# Side-chain changes in a minibinder against UPF0248 protein M1425_2629

The target is UPF0248 protein M1425_2629 from *Saccharolobus islandicus*.

Target sequence: MKIKDAVNMIRWKYREKIDDYVVIIIDRLTENGLKEISFSEIDDVDNNYLYLKSEENTVIPLHRVLMIKRKSDNALIWKR

Starting minibinder: NDEVLQEMLKEFGKAKTYEEQEAVVNKYIYYLSSDPIFAHTFLRVAESQVRRDIEKGELASAESVKRIYEKVKKIASQ

Predicted complex (target, then binder):
Amino acid sequence: MKIKDAVNMIRWKYREKIDDYVVIIIDRLTENGLKEISFSEIDDVDNNYLYLKSEENTVIPLHRVLMIKRKSDNALIWKR
Amino acid sequence: NDEVLQEMLKEFGKAKTYEEQEAVVNKYIYYLSSDPIFAHTFLRVAESQVRRDIEKGELASAESVKRIYEKVKKIASQ
């Protein structure tokens, strides 16, 4: 399953528990090179970008998304 | 270019008036007219901004951003 489809599936299927889901991205500005983004921050997704709900209009290239996790049980939902 | 796109999107987010928004569009017009992915991504962001403005009752802002959306759509189709 491609990352775009996985993101959209989670946003639709788990919309009532959306705060329990995160994407893990590559981020070279952090100590471990990874950053966690809550699904509650996601506005949209297409073939190229993840669109965040921010006044800066932040977009994340999909190739930086490594995995999707559920926080409550640390389940791996999707990985690259 | 992801860095240039993020730069434009950040500048657009700070723009409050149609004139300021148009200035941002004009600054990046080369990318909007020559890179279909760049233009498409900006248009998705502008569309989302319109929706958010309407939800918040910011109708003047929604109208201004909608005008920008149509302008960029025309630029990108050339």

All structures and effects on binding are computed predictions, and none has been measured experimentally.

## Round 1: I37T/T41I/R44V

The binder mutations I37T/T41I/R44V are expected to reduce affinity greatly relative to the starting design. In helix 3, binder T41 originally lies against target Y49 and Y51, while binder R44 forms salt bridges with target D44 and D46. The variant cannot be placed reliably. Valine cannot pair with those acids, a plausible cost, although the three effects are inseparable.

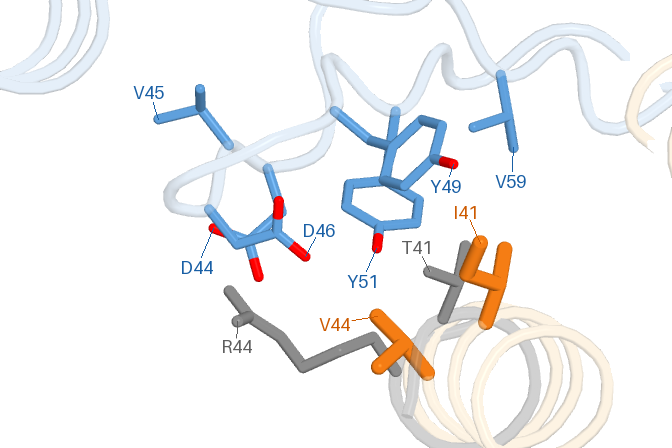
R44V and T41I near target D44, D46, Y49 and Y51, with old side chains gray, new ones orange and target residues blue. Here and below, any dashes link polar atoms that lie close in one sampled model; the text goes by what most predictions agree on, which may be fewer bonds.

## Round 2: F12V/I37T

With F12V/I37T, predicted binding is much weaker than for the starting design. Binder F12 only grazes target N57, and binder I37 grazes target N48 and Y49. Such marginal contacts do not explain the loss, and the variant yields no dependable complex.

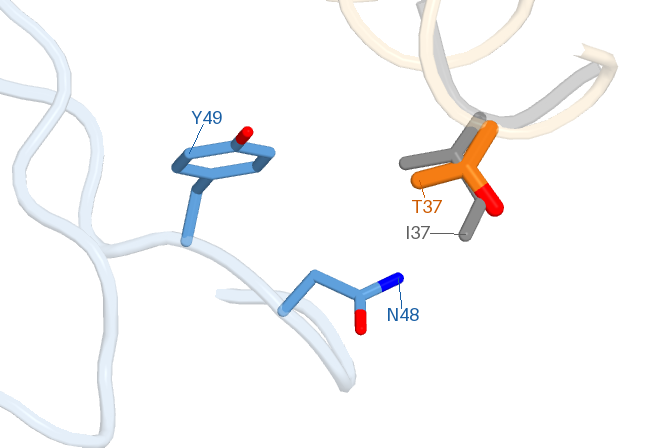
I37T beside target N48 and Y49.

## Round 3: D2M/V45M

The D2M/V45M variant is predicted to bind worse. In the starting design, binder D2 hydrogen-bonds to target Y49, and binder V45 rests against target Y51 and N57. Methionine could forfeit the former contact or crowd the latter, but the variant's placement is too uncertain to tell.

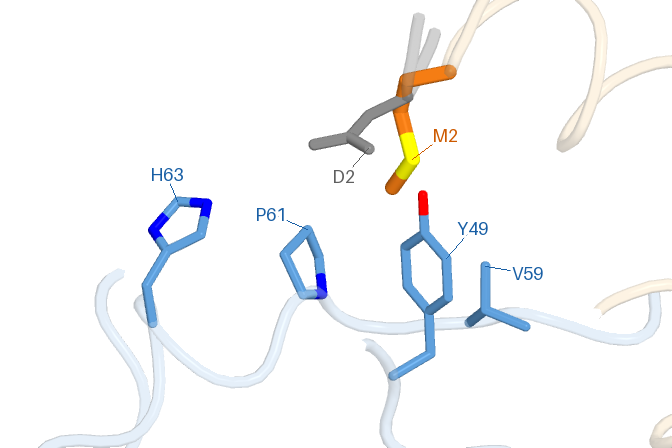
D2M near target Y49, V59, P61 and H63.

## Round 4: Q6D

Q6D is expected to reduce affinity sharply. Binder Q6, in helix 1, hydrogen-bonds to the backbone of target V59, whereas the variant has no well-defined binding mode. A short, negatively charged side chain may be poorly suited to this stretch of target strand.

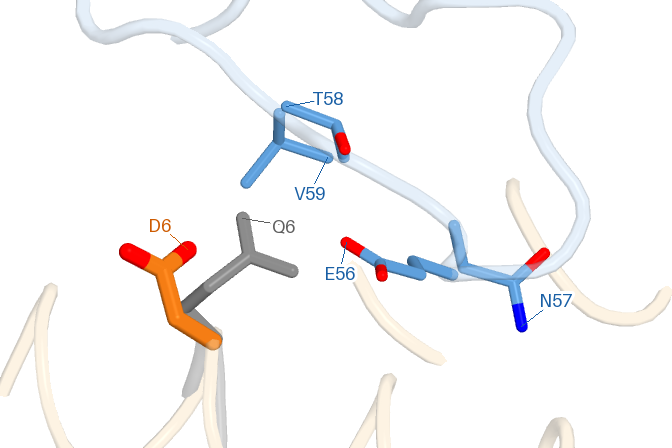
Q6D, overlaid on the earlier design's pose, near target N57, T58 and V59.

## Round 5: S48G

S48G is expected to enhance affinity, and this variant becomes the best design so far. Binder S48, in helix 3, hydrogen-bonds to target D43, which glycine hardly reaches. That bond appears dispensable, but the contacts do not reveal why removing the side chain helps.

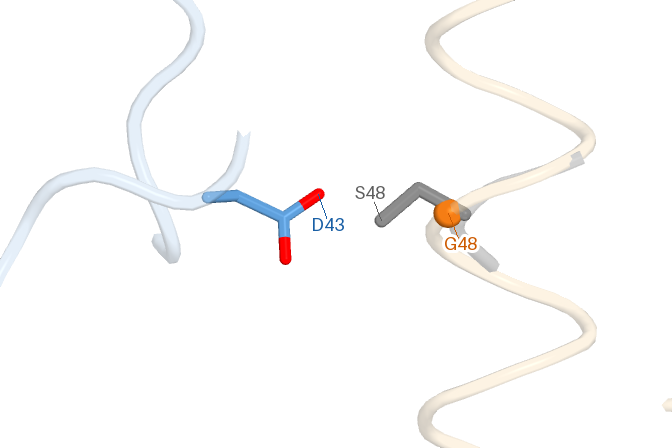
S48G beside target D43.

## Round 6: Q6E

Adding Q6E to the S48G design makes predicted binding much weaker. Glutamate trades the hydrogen bond to the target V59 backbone for a salt bridge with target R64. Both acids fare badly here, suggesting that the cost of shielding a negative charge from water outweighs even a new ion pair.

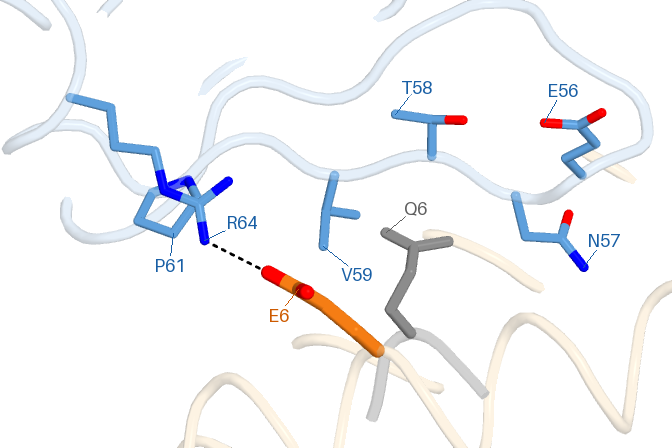
Q6E near target V59, P61 and R64.

## Round 7: G13S/V45Y

The G13S/V45Y variant is predicted to bind far worse. Binder S13 meets target E55, while binder Y45 retains target Y51 but exchanges target N57 for T58. Despite added contacts elsewhere, the backbone of binder L9 loses its hydrogen bond to target N57. The bulky tyrosine may disturb this region, though neither mutation is tested alone.

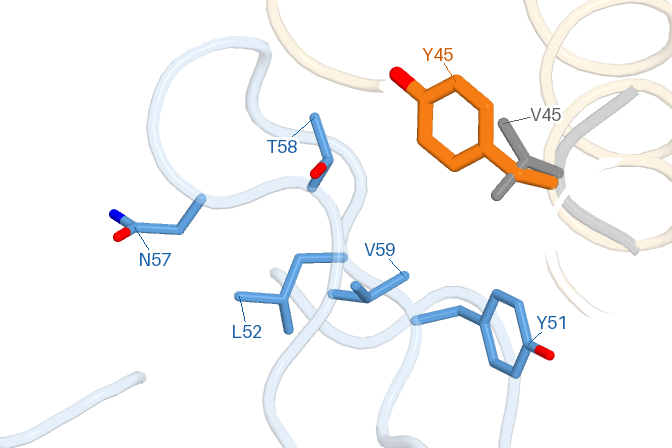
V45Y near target Y51, N57 and T58.

## Round 8: R44E

R44E is expected to reduce affinity severely. In the best design so far, binder R44 pairs with target D44, hydrogen-bonds to the target V45 backbone and lies against target Y51. No reliable complex emerges with glutamate, which presumably replaces attraction to this acidic patch with repulsion.

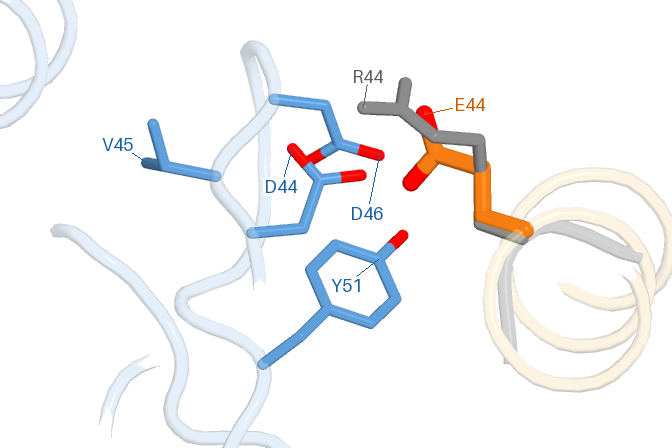
R44E, overlaid on the earlier design's pose, near target D44, V45, D46 and Y51.

## Round 9: L9A/G13A/T41A

With L9A/G13A/T41A, predicted binding is much stronger, and all three mutations are carried forward alongside S48G. Binder A9 keeps its backbone hydrogen bond to target N57 and now rests on that residue instead of target V59. Binder A13 fits against target E56 and N57, where glycine made little contact, and binder A41 retains target Y49 and Y51.

Elsewhere, binder D2 gains target P61 and H63, while binder H40 loses its bond to target D46. Small, helix-favoring alanines may let the helices seat more closely, but their individual contributions are unresolved here.

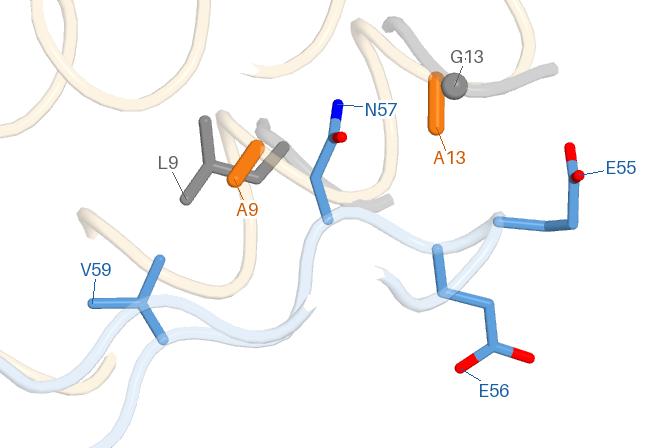
L9A and G13A near target E55, E56, N57 and V59.

## Round 10: I37Q/A41V

I37Q/A41V is expected to reduce affinity relative to the round 9 design. Binder Q37 settles against target Y49, but binder V41 loses target Y51 and binder D2 loses its hydrogen bond to target H63. Branched valine may fit the two tyrosines less well than alanine, although the glutamine could also be responsible.

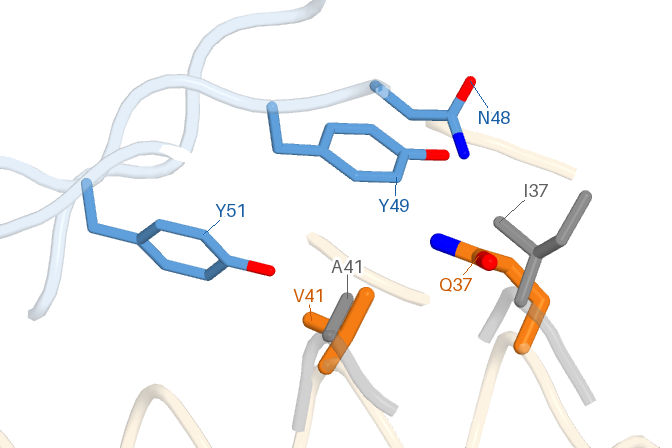
A41V and I37Q near target N48, Y49 and Y51.

## Round 11: L5I/R51Q

Predicted binding is weaker with L5I/R51Q. Binder I5 still touches target Y49, but binder Q51 makes no persistent contact in place of the arginine's salt bridge to target D43. Binder R52 also loses its bridge to that acid. Reduced charge pairing is a plausible cause, without excluding a cost from isoleucine.

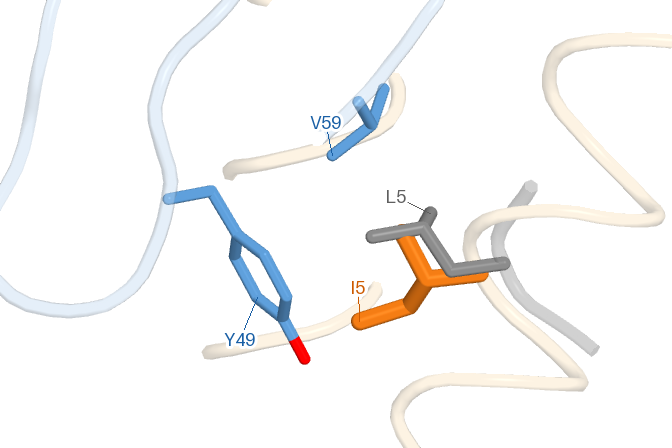
L5I beside target Y49 and V59.

## Round 12: Q6Y/A13N

The Q6Y/A13N variant is predicted to bind much worse. Binder Y6 lies against target I60, P61 and R64, and binder N13 hydrogen-bonds to the target E55 backbone. However, binder A9 loses its hold on target N57, and binder D2 its hydrogen bond to target Y49. The larger side chains may gain their contacts by displacing helix 1.

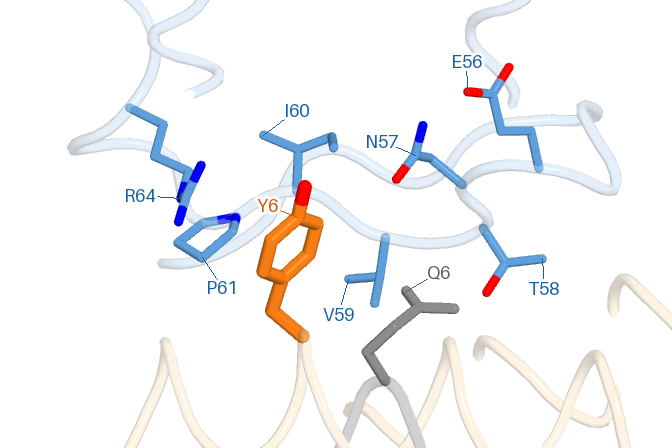
Q6Y near target V59, I60, P61 and R64.

## Round 13: H40N

H40N leaves predicted binding essentially unchanged and is not adopted in this round. Binder N40 hydrogen-bonds to target D46, which histidine only brushes. The new bond may simply replace comparable bonds to water.

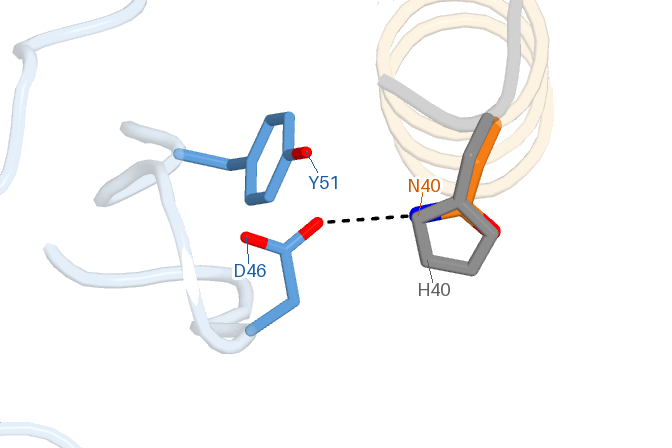
H40N beside target D46 and Y51.

## Round 14: D2F

D2F is expected to leave affinity about the same, so the round 9 design stays. Phenylalanine gives up hydrogen bonds to target Y49 and H63 while covering target Y49, V59 and P61. Nonpolar contact may roughly compensate for the lost polar interactions.

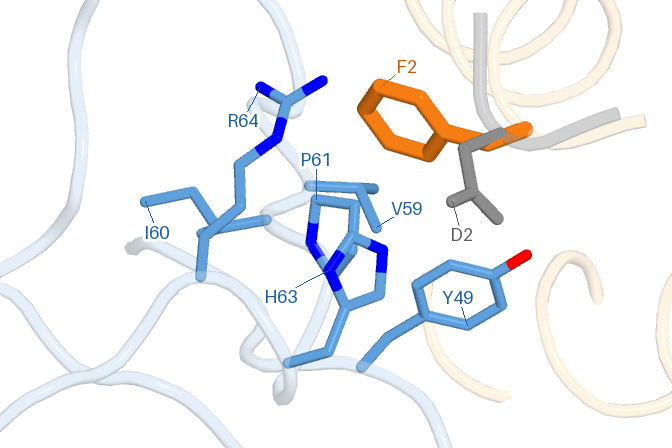
D2F near target Y49, V59, P61 and H63.

## Round 15: Q6I/H40N

The Q6I/H40N variant is predicted to bind better and becomes the best design so far. Binder I6 replaces a hydrogen bond to the target backbone with hydrophobic contact on target V59 and P61, and binder N40 bonds to target D46. Binder E3 also gains a salt bridge to target R64.

Because H40N alone is neutral, Q6I probably drives the gain, alone or in combination. This suggests that earlier losses at position 6 involve more than the missing glutamine bond.

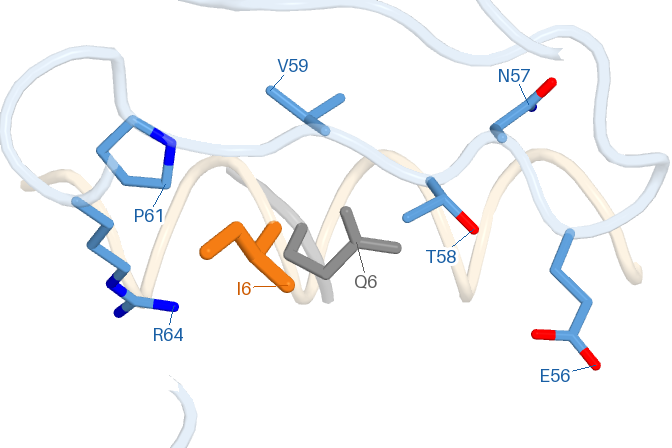
Q6I near target V59, P61 and R64.

## Round 16: A9L

A9L, applied to the round 15 design, is expected to reduce affinity. Leucine keeps the backbone hydrogen bond to target N57 but leans on target V59. Binder I6 loses target P61, and binder Q49 loses its bond to target N57. This single reversion supports the idea that a small residue here lets its neighbors engage.

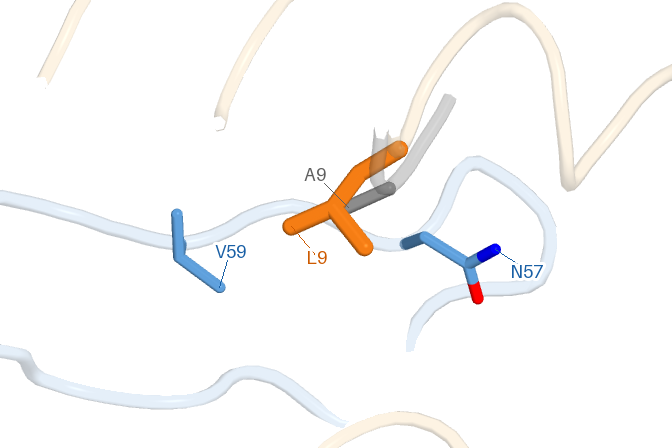
A9L beside target N57 and V59.

## Round 17: A9L/E47Y/G48R

With A9L/E47Y/G48R, predicted binding is far weaker. E47Y removes a like-charge approach to target D44, and binder R48 forms a salt bridge with target D43. Yet binder R51 loses its own bridge to that acid, binder R44 its bond to the target V45 backbone, and binder position 9 its bond to target N57. The drop exceeds that of A9L alone, implicating the helix 3 mutations too, perhaps through crowding.

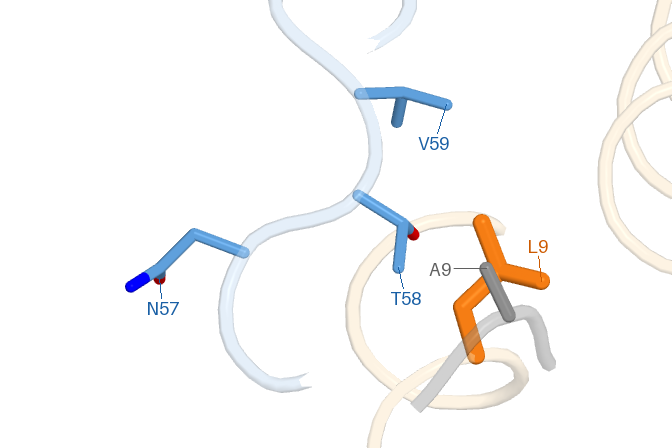
A9L near target N57, T58 and V59.

## Round 18: N1F

The N1F variant is predicted to bind worse. Binder N1, just ahead of helix 1, only skims target Y49, and phenylalanine finds no lasting partner on the target. These contacts leave the decline unexplained.

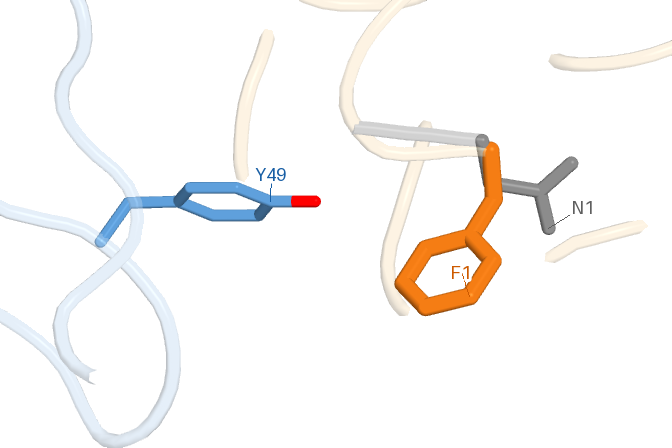
N1F beside target Y49.

## Final design and target preferences

The best design overall comes from round 15 and carries Q6I/L9A/G13A/H40N/T41A/S48G. It is predicted to bind far better than the starting design, with a confidently modeled interface.

Final sequence: NDEVLIEMAKEFAKAKTYEEQEAVVNKYIYYLSSDPIFANAFLRVAEGQVRRDIEKGELASAESVKRIYEKVKKIASQ

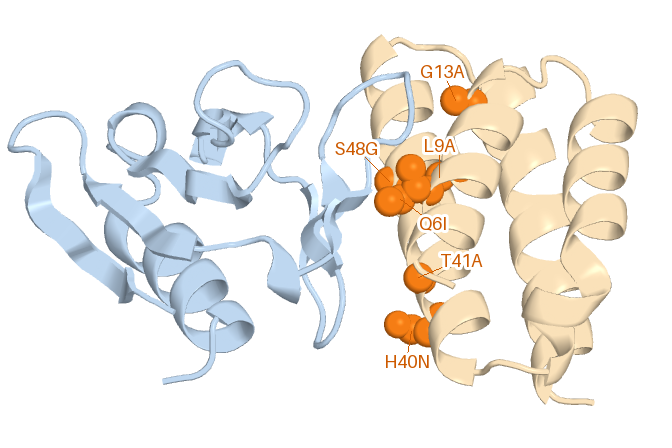
The final complex, with the target pale blue, the binder pale orange and side chains that differ from the start as orange spheres.

On binder helix 1, the predictions favor a medium-sized hydrophobic residue, isoleucine, at position 6 against target V59 and P61. They also favor alanines at positions 9 and 13 beside target N57, with direct evidence only for position 9. Binder position 2 accepts either aspartate or phenylalanine against target Y49.

On binder helix 3, they favor compact A41 and V45 against target Y51, though both are varied only in combinations, and glycine at position 48. Positive charge suits the target's acidic strand: binder R44 pairs with target D44 and, with less direct support, binder R51 helps by pairing with target D43. Binder position 40 tolerates histidine or asparagine.

The predictions disfavor acids at binder positions 6 and 44, leucine at 9 and phenylalanine at 1. Combinations that put large side chains at 13, 45 or 48 also fare poorly. An added hydrogen bond or salt bridge does not by itself ensure stronger predicted binding, especially when existing contacts around target N57 or the acidic strand are lost.